The binder covered a largely hydrophobic face of a thioredoxin from Acidobacteriota, formed by the region around the active-site cysteines, a neighbouring helix and a methionine-rich loop.

Target sequence: MNRTRTAALALPLLALVSAGLTAGPAPQRAPVPAATPQELASLLGSGTWVIMEFGGEHCIPCKHMQPVLQDLRDAVGAKAVIRNFWIQDHPDVAQRHKIMLMPTQVVFNPKGEEVFRHMGYFPPAEFHAALQKLGIL

Starting binder, a 63-residue minibinder: DEELEKIGLELLEKYADKPITEEQRKKFVELFMMSMKGQEPESPEEFFKSMEFHTKWILTLIQ

In silico complex, binder last:
Amino acid sequence: MNRTRTAALALPLLALVSAGLTAGPAPQRAPVPAATPQELASLLGSGTWVIMEFGGEHCIPCKHMQPVLQDLRDAVGAKAVIRNFWIQDHPDVAQRHKIMLMPTQVVFNPKGEEVFRHMGYFPPAEFHAALQKLGIL
Amino acid sequence: DEELEKIGLELLEKYADKPITEEQRKKFVELFMMSMKGQEPESPEEFFKSMEFHTKWILTLIQ
Repeated sequence: MNRTRTAALALPLLALVSAGLTAGPAPQRAPVPAATPQELASLLGSGTWVIMEFGGEHCIPCKHMQPVLQDLRDAVGAKAVIRNFWIQDHPDVAQRHKIMLMPTQVVFNPKGEEVFRHMGYFPPAEFHAALQKLGIL
Repeated sequence: DEELEKIGLELLEKYADKPITEEQRKKFVELFMMSMKGQEPESPEEFFKSMEFHTKWILTLIQ
């Protein structure tokens, strides 16, 4: 079971700011959830696009991907489901998807077929363009 | 660079459960150096934890 550092860190920080005063920085966005192996299996072939970031808890470029994923979640709306997948919690699943480097972004079409992948930090403009080419955006 | 590779190889030896073959060592170095490229850690502690994490992942791929 992977623990999302973004979610845990954001919640205590927001509580502290709210308790003290309201003049803090803009509210932090909700974290992108992590999929369990069961959720991944049920999403694939369910009729929706799936955008999966395979990453890890102590992966620095994965941390930098989180706001990119949050922006893309807003942009794709109901057309796609975006999830993190923490490879350290489920290495057998990550190996079946041939994940070599972290992070790796994999896009599955509504039939559950992998149609795109990118390894490493994915610059937001390039990620957006890839989703446009696929017809998600 | 040479210092980062040395740290990676030390971590590899630390976490390996079985002897490391020369082929596995070469593969490790390739993947480790690719994983560390362009990282921007906020602290030395964060960077070291990142190195450990990537080493453990790569070990699952080569052994």

The binder's second helix lay against the target's Met100 and Leu101, and the loop after it crossed Ile60, Pro61 and Lys63. Its third helix ran from the target's His58 past Met102 to Gln95. Nothing was measured in a lab: every structure and outcome here was a computed prediction.

## K27E

Lys27, in the binder's second helix, only grazed the target's Met100. The predicted affinity of K27E came out even with the starting design. Glutamate made the same glancing contact, so charge probably mattered little here. The replacement was not kept.

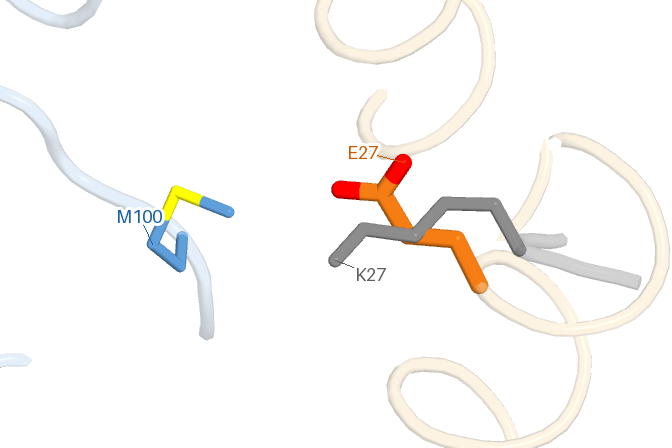
K27E beside the target's Met100, with the old side chain gray, the new one orange and target residues blue. In every panel, a dashed line is a polar contact in that particular model; the text counts only contacts that most of the models share.

## E42M

Glu42, in the binder's loop, formed a salt bridge with the target's Lys63. With E42M, predicted binding suffered, and the replacement was dropped. The mutant could not be placed reliably on the target, but the likely cost was the charge pair, which methionine cannot make.

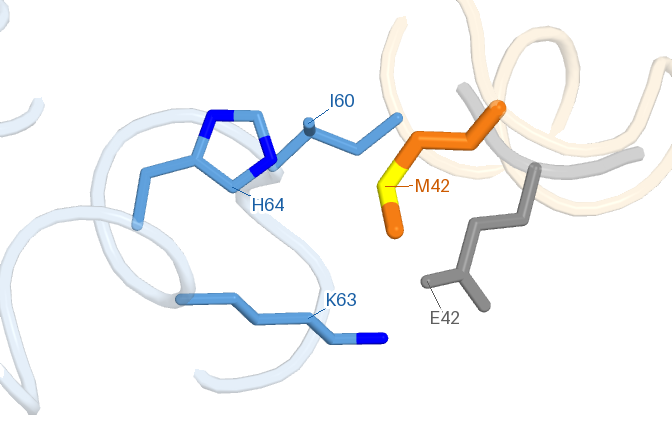
E42M with the target's Ile60, Lys63 and His64.

## H54Q

His54, in the binder's third helix, rested against the target's Met102. H54Q produced tighter predicted binding and became the best design so far. Glutamine packed against the target's Leu101 and Met102 and hydrogen-bonded to the Met102 backbone. Its flexible amide probably reached a polar group that the rigid ring could not.

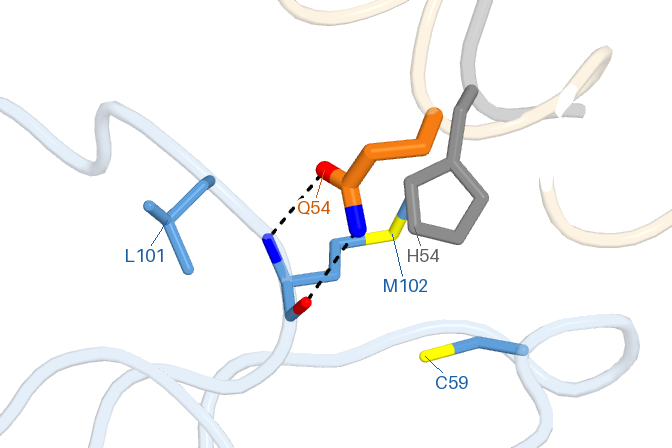
H54Q with the target's Cys59, Leu101 and Met102.

## F53A

Phe53, also in the binder's third helix, leaned on the target's Gln88 and Met102. Predicted binding improved greatly with F53A, which was carried forward alongside Gln54. Alanine merely brushed those residues and the target's Glu57 and His58, while the binder's Gly38 gained a backbone hydrogen bond to the target's His64. The ring had probably been too bulky for this partly polar spot, keeping the binder from settling.

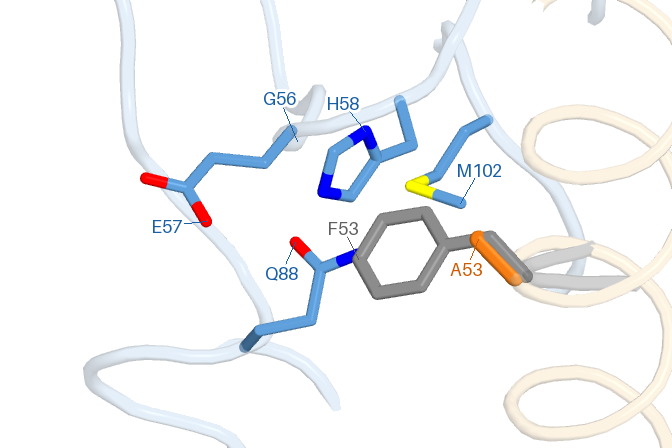
F53A with the target's Gly56, Glu57, His58, Gln88 and Met102.

## E46W+L61Y

In the binder's third helix, Glu46 lay against the target's Ile60 and paired with Lys63, while Leu61 touched the target's Met100. The predicted affinity of this mutant was about level with the best design so far, and neither replacement stayed. Trp46 gave up the salt bridge and lay on the target's His58, while Tyr61 spread over Lys98, Ile99 and Met100. New packing may have offset the lost charge pair.

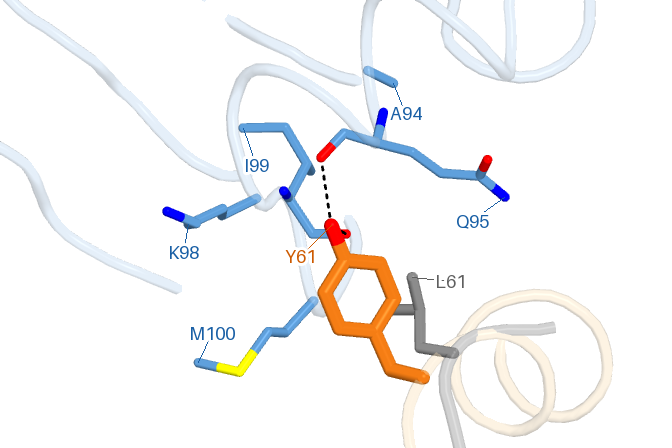
L61Y with the target's Ala94, Gln95 and Lys98 to Met100.

## E40S

The binder's loop residue Glu40 had only faint contact with the target's Ile60 and His64. Predicted binding was essentially unaffected by E40S, which was set aside. Serine still skimmed His64. The binder's Gly38 lost its hydrogen bond to that histidine, suggesting that the bond was dispensable.

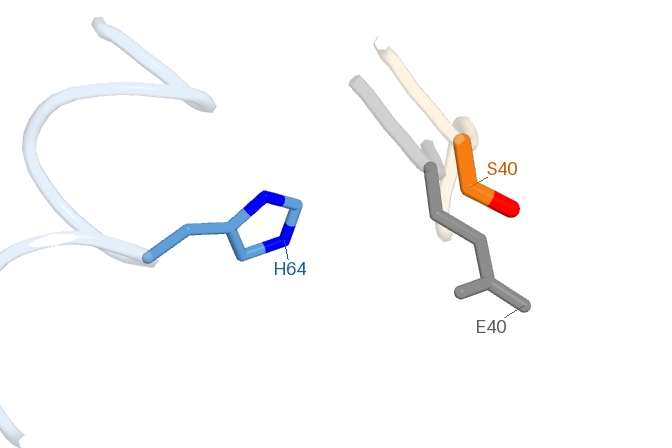
E40S beside the target's His64.

## F47I+W57I

Both positions lay in the binder's third helix. Phe47 touched the target's Ile60, while Trp57 nestled among Ile87, Pro91, Ala94, Gln95 and Leu101 and hydrogen-bonded to the Ile99 backbone. The pair produced weaker predicted binding and was discarded.

Ile47 scarcely reached the target's Ile60, and Ile57 packed against Ile87, Gln88 and Met102 without the hydrogen bond. Losing the broad indole and its NH donor was a plausible cause, though neither replacement was tried alone.

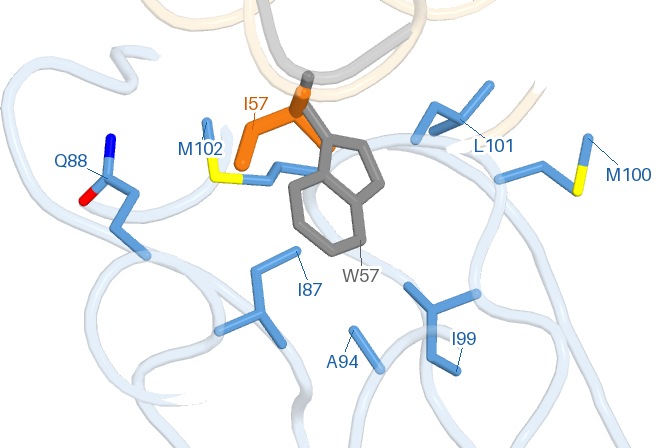
W57I with the target's Ile87, Gln88, Ala94 and Ile99 to Met102.

## K27A

The binder's Lys27 still just skirted the target's Met100. Predicted binding held steady with K27A, and lysine stayed. Alanine made no lasting contact, which, together with the glutamate result, suggested that this position contributed little.

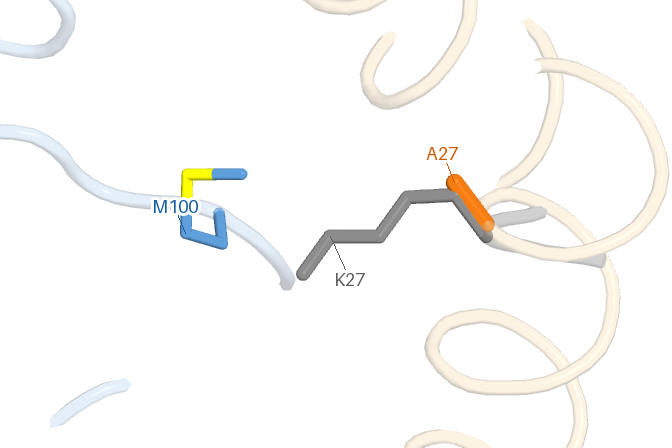
K27A beside the target's Met100.

## P41G

Pro41, in the binder's loop, sat against the target's Ile60. The modelled affinity of P41G came out even with the best design so far, so it was not adopted. Glycine lost the contact, but the binder's Glu42 now packed on Ile60 and hydrogen-bonded to the target's His64, perhaps compensating.

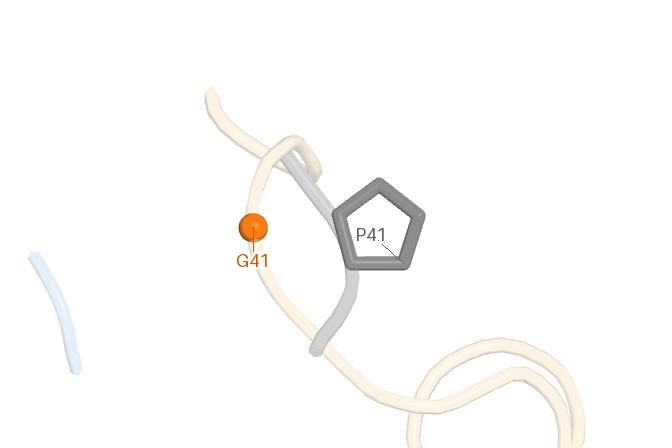
P41G, with the old binder laid onto the new pose and no target residue near enough to draw.

## S35W

Ser35, in the binder's second helix, lay against the target's Leu101. Predicted binding suffered with S35W, and serine was retained. Tryptophan added contact with the target's Pro61 and a hydrogen bond to the Met102 backbone, but the binder's Gln39 came away from Ile60. The large ring may have wedged the surfaces apart.

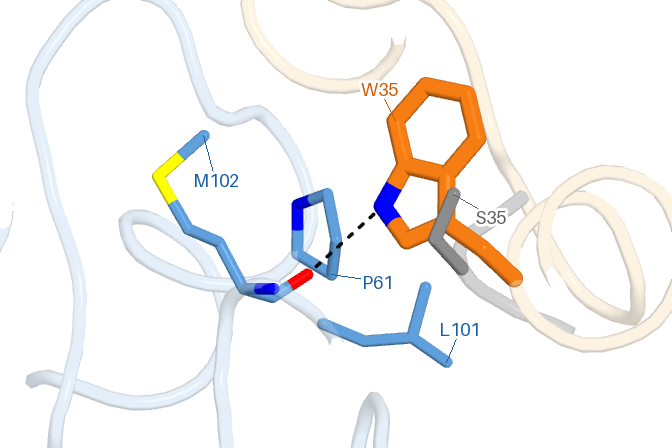
S35W with the target's Pro61, Leu101 and Met102.

## G38Q

Gly38, in the binder's loop, hydrogen-bonded through its backbone to the target's His64. G38Q produced much weaker predicted binding and was rejected. Glutamine bonded to the backbone of the target's Tyr121 instead, while the binder's Met34 left the target's Met119 and its Ser50 lost a hydrogen bond to the Ile60 backbone.

Other mutants had shed the His64 bond harmlessly. More likely, the loop needed glycine's small size or conformational freedom, and a side chain shifted the wider interface.

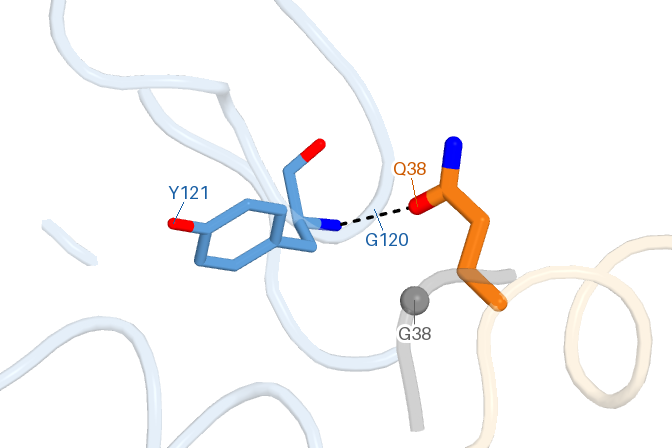
G38Q with the target's Gly120 and Tyr121.

## E46R+T60V

The binder's Glu46 packed against the target's Ile60 and paired with Lys63, while Thr60, near the end of the third helix, grazed the target's Gln95. Predicted binding deteriorated, and both replacements were dropped. Val60 remained marginal, but Arg46 put a positive charge beside the target's Lys63. Since uncharged tryptophan had been tolerated at 46, repulsion was the likelier culprit, though that too had been a double mutant.

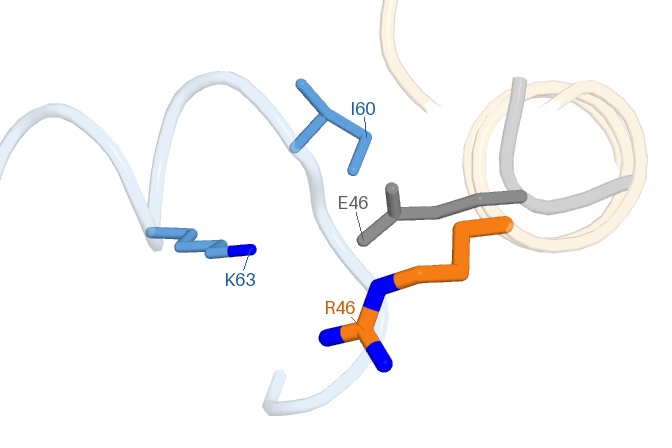
E46R with the target's Ile60 and Lys63.

## S35I+Q39I

The binder's Ser35 touched the target's Leu101, and its loop residue Gln39 lay across the target's Ile60 and Pro61. The predicted affinity of this mutant roughly matched the best design so far, and it was not kept. Ile35 also reached Pro61, and Ile39 preserved the glutamine's packing, but the binder's Gln54 lost touch with Leu101. Extra hydrophobic surface apparently brought no net benefit.

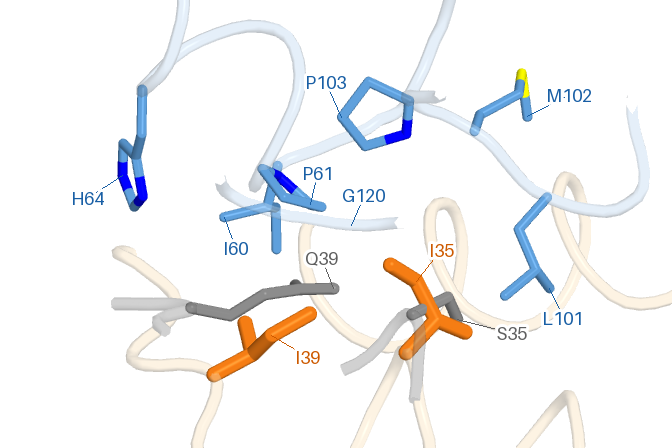
S35I+Q39I with the target's Ile60, Pro61, His64, Leu101 to Pro103 and Gly120.

## S35A+A53N

The binder's Ser35 rested on the target's Leu101, while its Ala53 lightly touched the target's Glu57, His58, Gln88 and Met102. Predicted binding improved, making this mutant the best design so far.

Ala35 kept the Leu101 contact, and Asn53 stayed barely engaged. The binder's Gln39 now hydrogen-bonded to the target's His64 and packed on Tyr121, and its Ser50 reached the target's Cys59. Alanine may have suited the helix and the neighbouring leucine, and asparagine its polar surroundings, but the credit could not be divided.

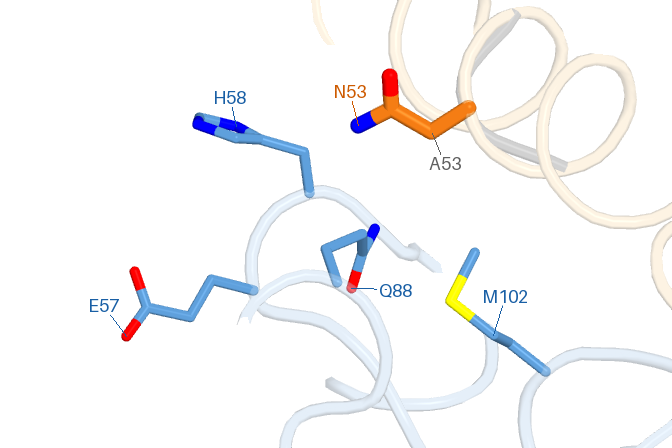
A53N with the target's Glu57, His58, Gln88 and Met102.

## L61H

Leu61, near the binder's C-terminus, lay on the target's Met100. L61H left predicted binding about unaltered and was not carried forward. Histidine packed against the target's Ile99 and Met100 and hydrogen-bonded to the Ile99 backbone. At this edge of the interface, the new bond may simply have replaced one to water.

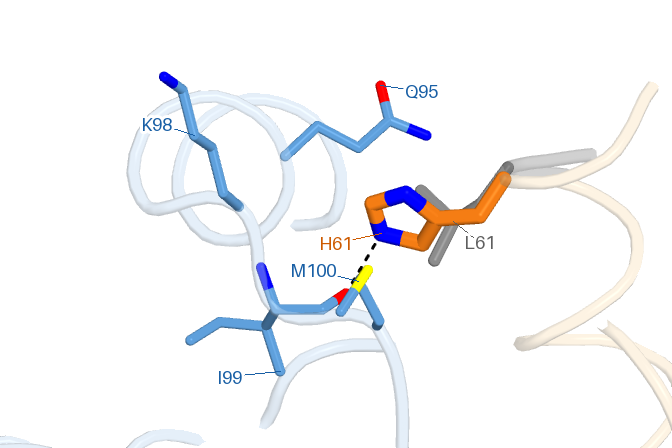
L61H with the target's Gln95 and Lys98 to Met100.

## A35M

The binder's Ala35 sat against the target's Leu101. Predicted binding deteriorated sharply with A35M, so alanine stayed. Methionine extended to the target's Met102 and Gly120, while the binder's Gln39 lost His64 and Tyr121, and its Ser50 lost Cys59. As with tryptophan, a long side chain seemed to disturb the fit nearby, whereas the more compact isoleucine had been tolerated in a pair.

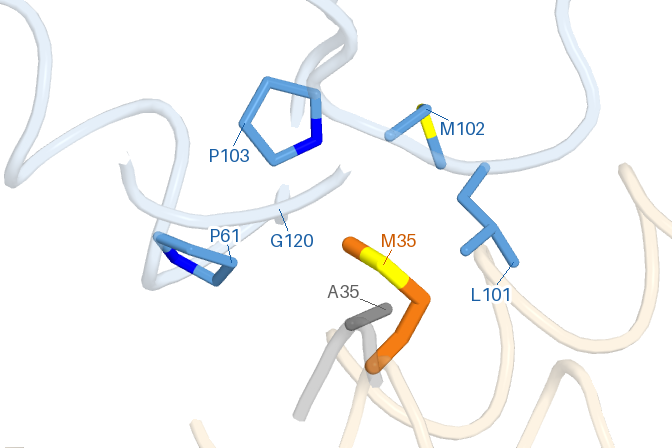
A35M with the target's Pro61, Leu101 to Pro103 and Gly120.

## S50I

Ser50, in the binder's third helix, packed against the target's Cys59 and Ile60 and hydrogen-bonded to the Ile60 backbone. The predicted affinity of S50I came out far behind the best design so far, and it was discarded. No reliable pose emerged, but isoleucine lacks the hydroxyl and probably crowded a close approach to the target's backbone.

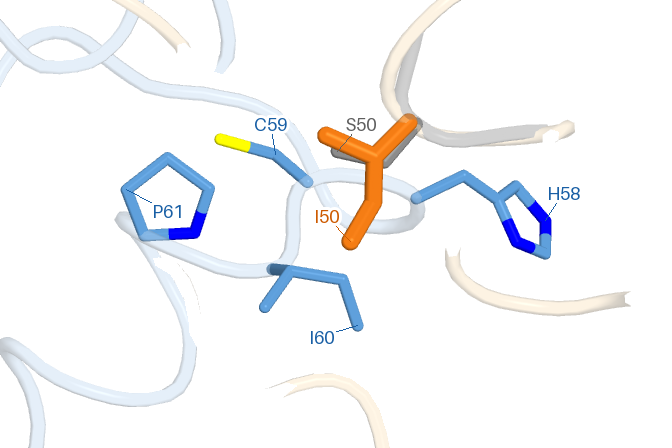
S50I laid onto the earlier design's pose, with the target's His58 to Pro61.

## The resulting design

The best design overall carried S35A+F53N+H54Q, with position 53 having passed through alanine. Its interface was confidently modelled, and its predicted binding was far better than that of the starting design.

Final binder: DEELEKIGLELLEKYADKPITEEQRKKFVELFMMAMKGQEPESPEEFFKSMENQTKWILTLIQ

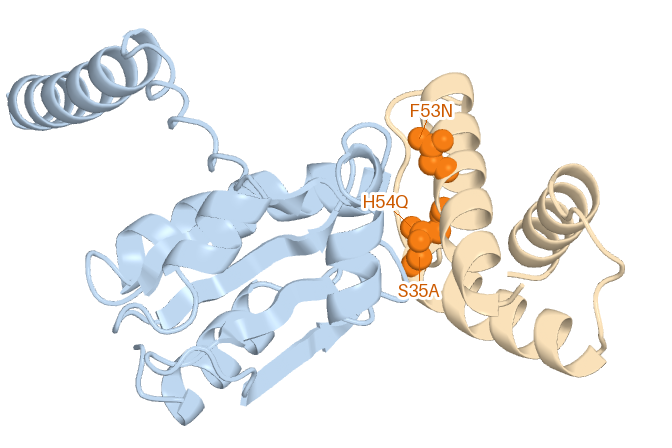
The final complex, with the target pale blue, the binder pale orange and side chains that differ from the start as orange spheres.

For this target, the predictions favored hydrophobic cover combined with hydrogen bonds to its exposed backbone. On the binder, that meant serine at 50 bonding to the target's Ile60, glutamine at 54 bonding to Met102 and, less directly tested, tryptophan at 57 bonding to Ile99 beside Ile87 and Pro91. The binder's Leu31, Met34 and Leu61 covered the target's Met100 and Leu101, though position 61 also accepted histidine.

The predictions also favored small binder residues where the surfaces came close: alanine at 35, glycine at 38, and alanine or asparagine at 53. Near the target's Lys63 they favored acidic partners, most clearly the binder's Glu42, while binder positions 27, 40 and 41 tolerated the changes tried. They argued against long or bulky side chains at 35, 38, 50 and 53, and probably against positive charge at 46, even where a larger residue added contacts.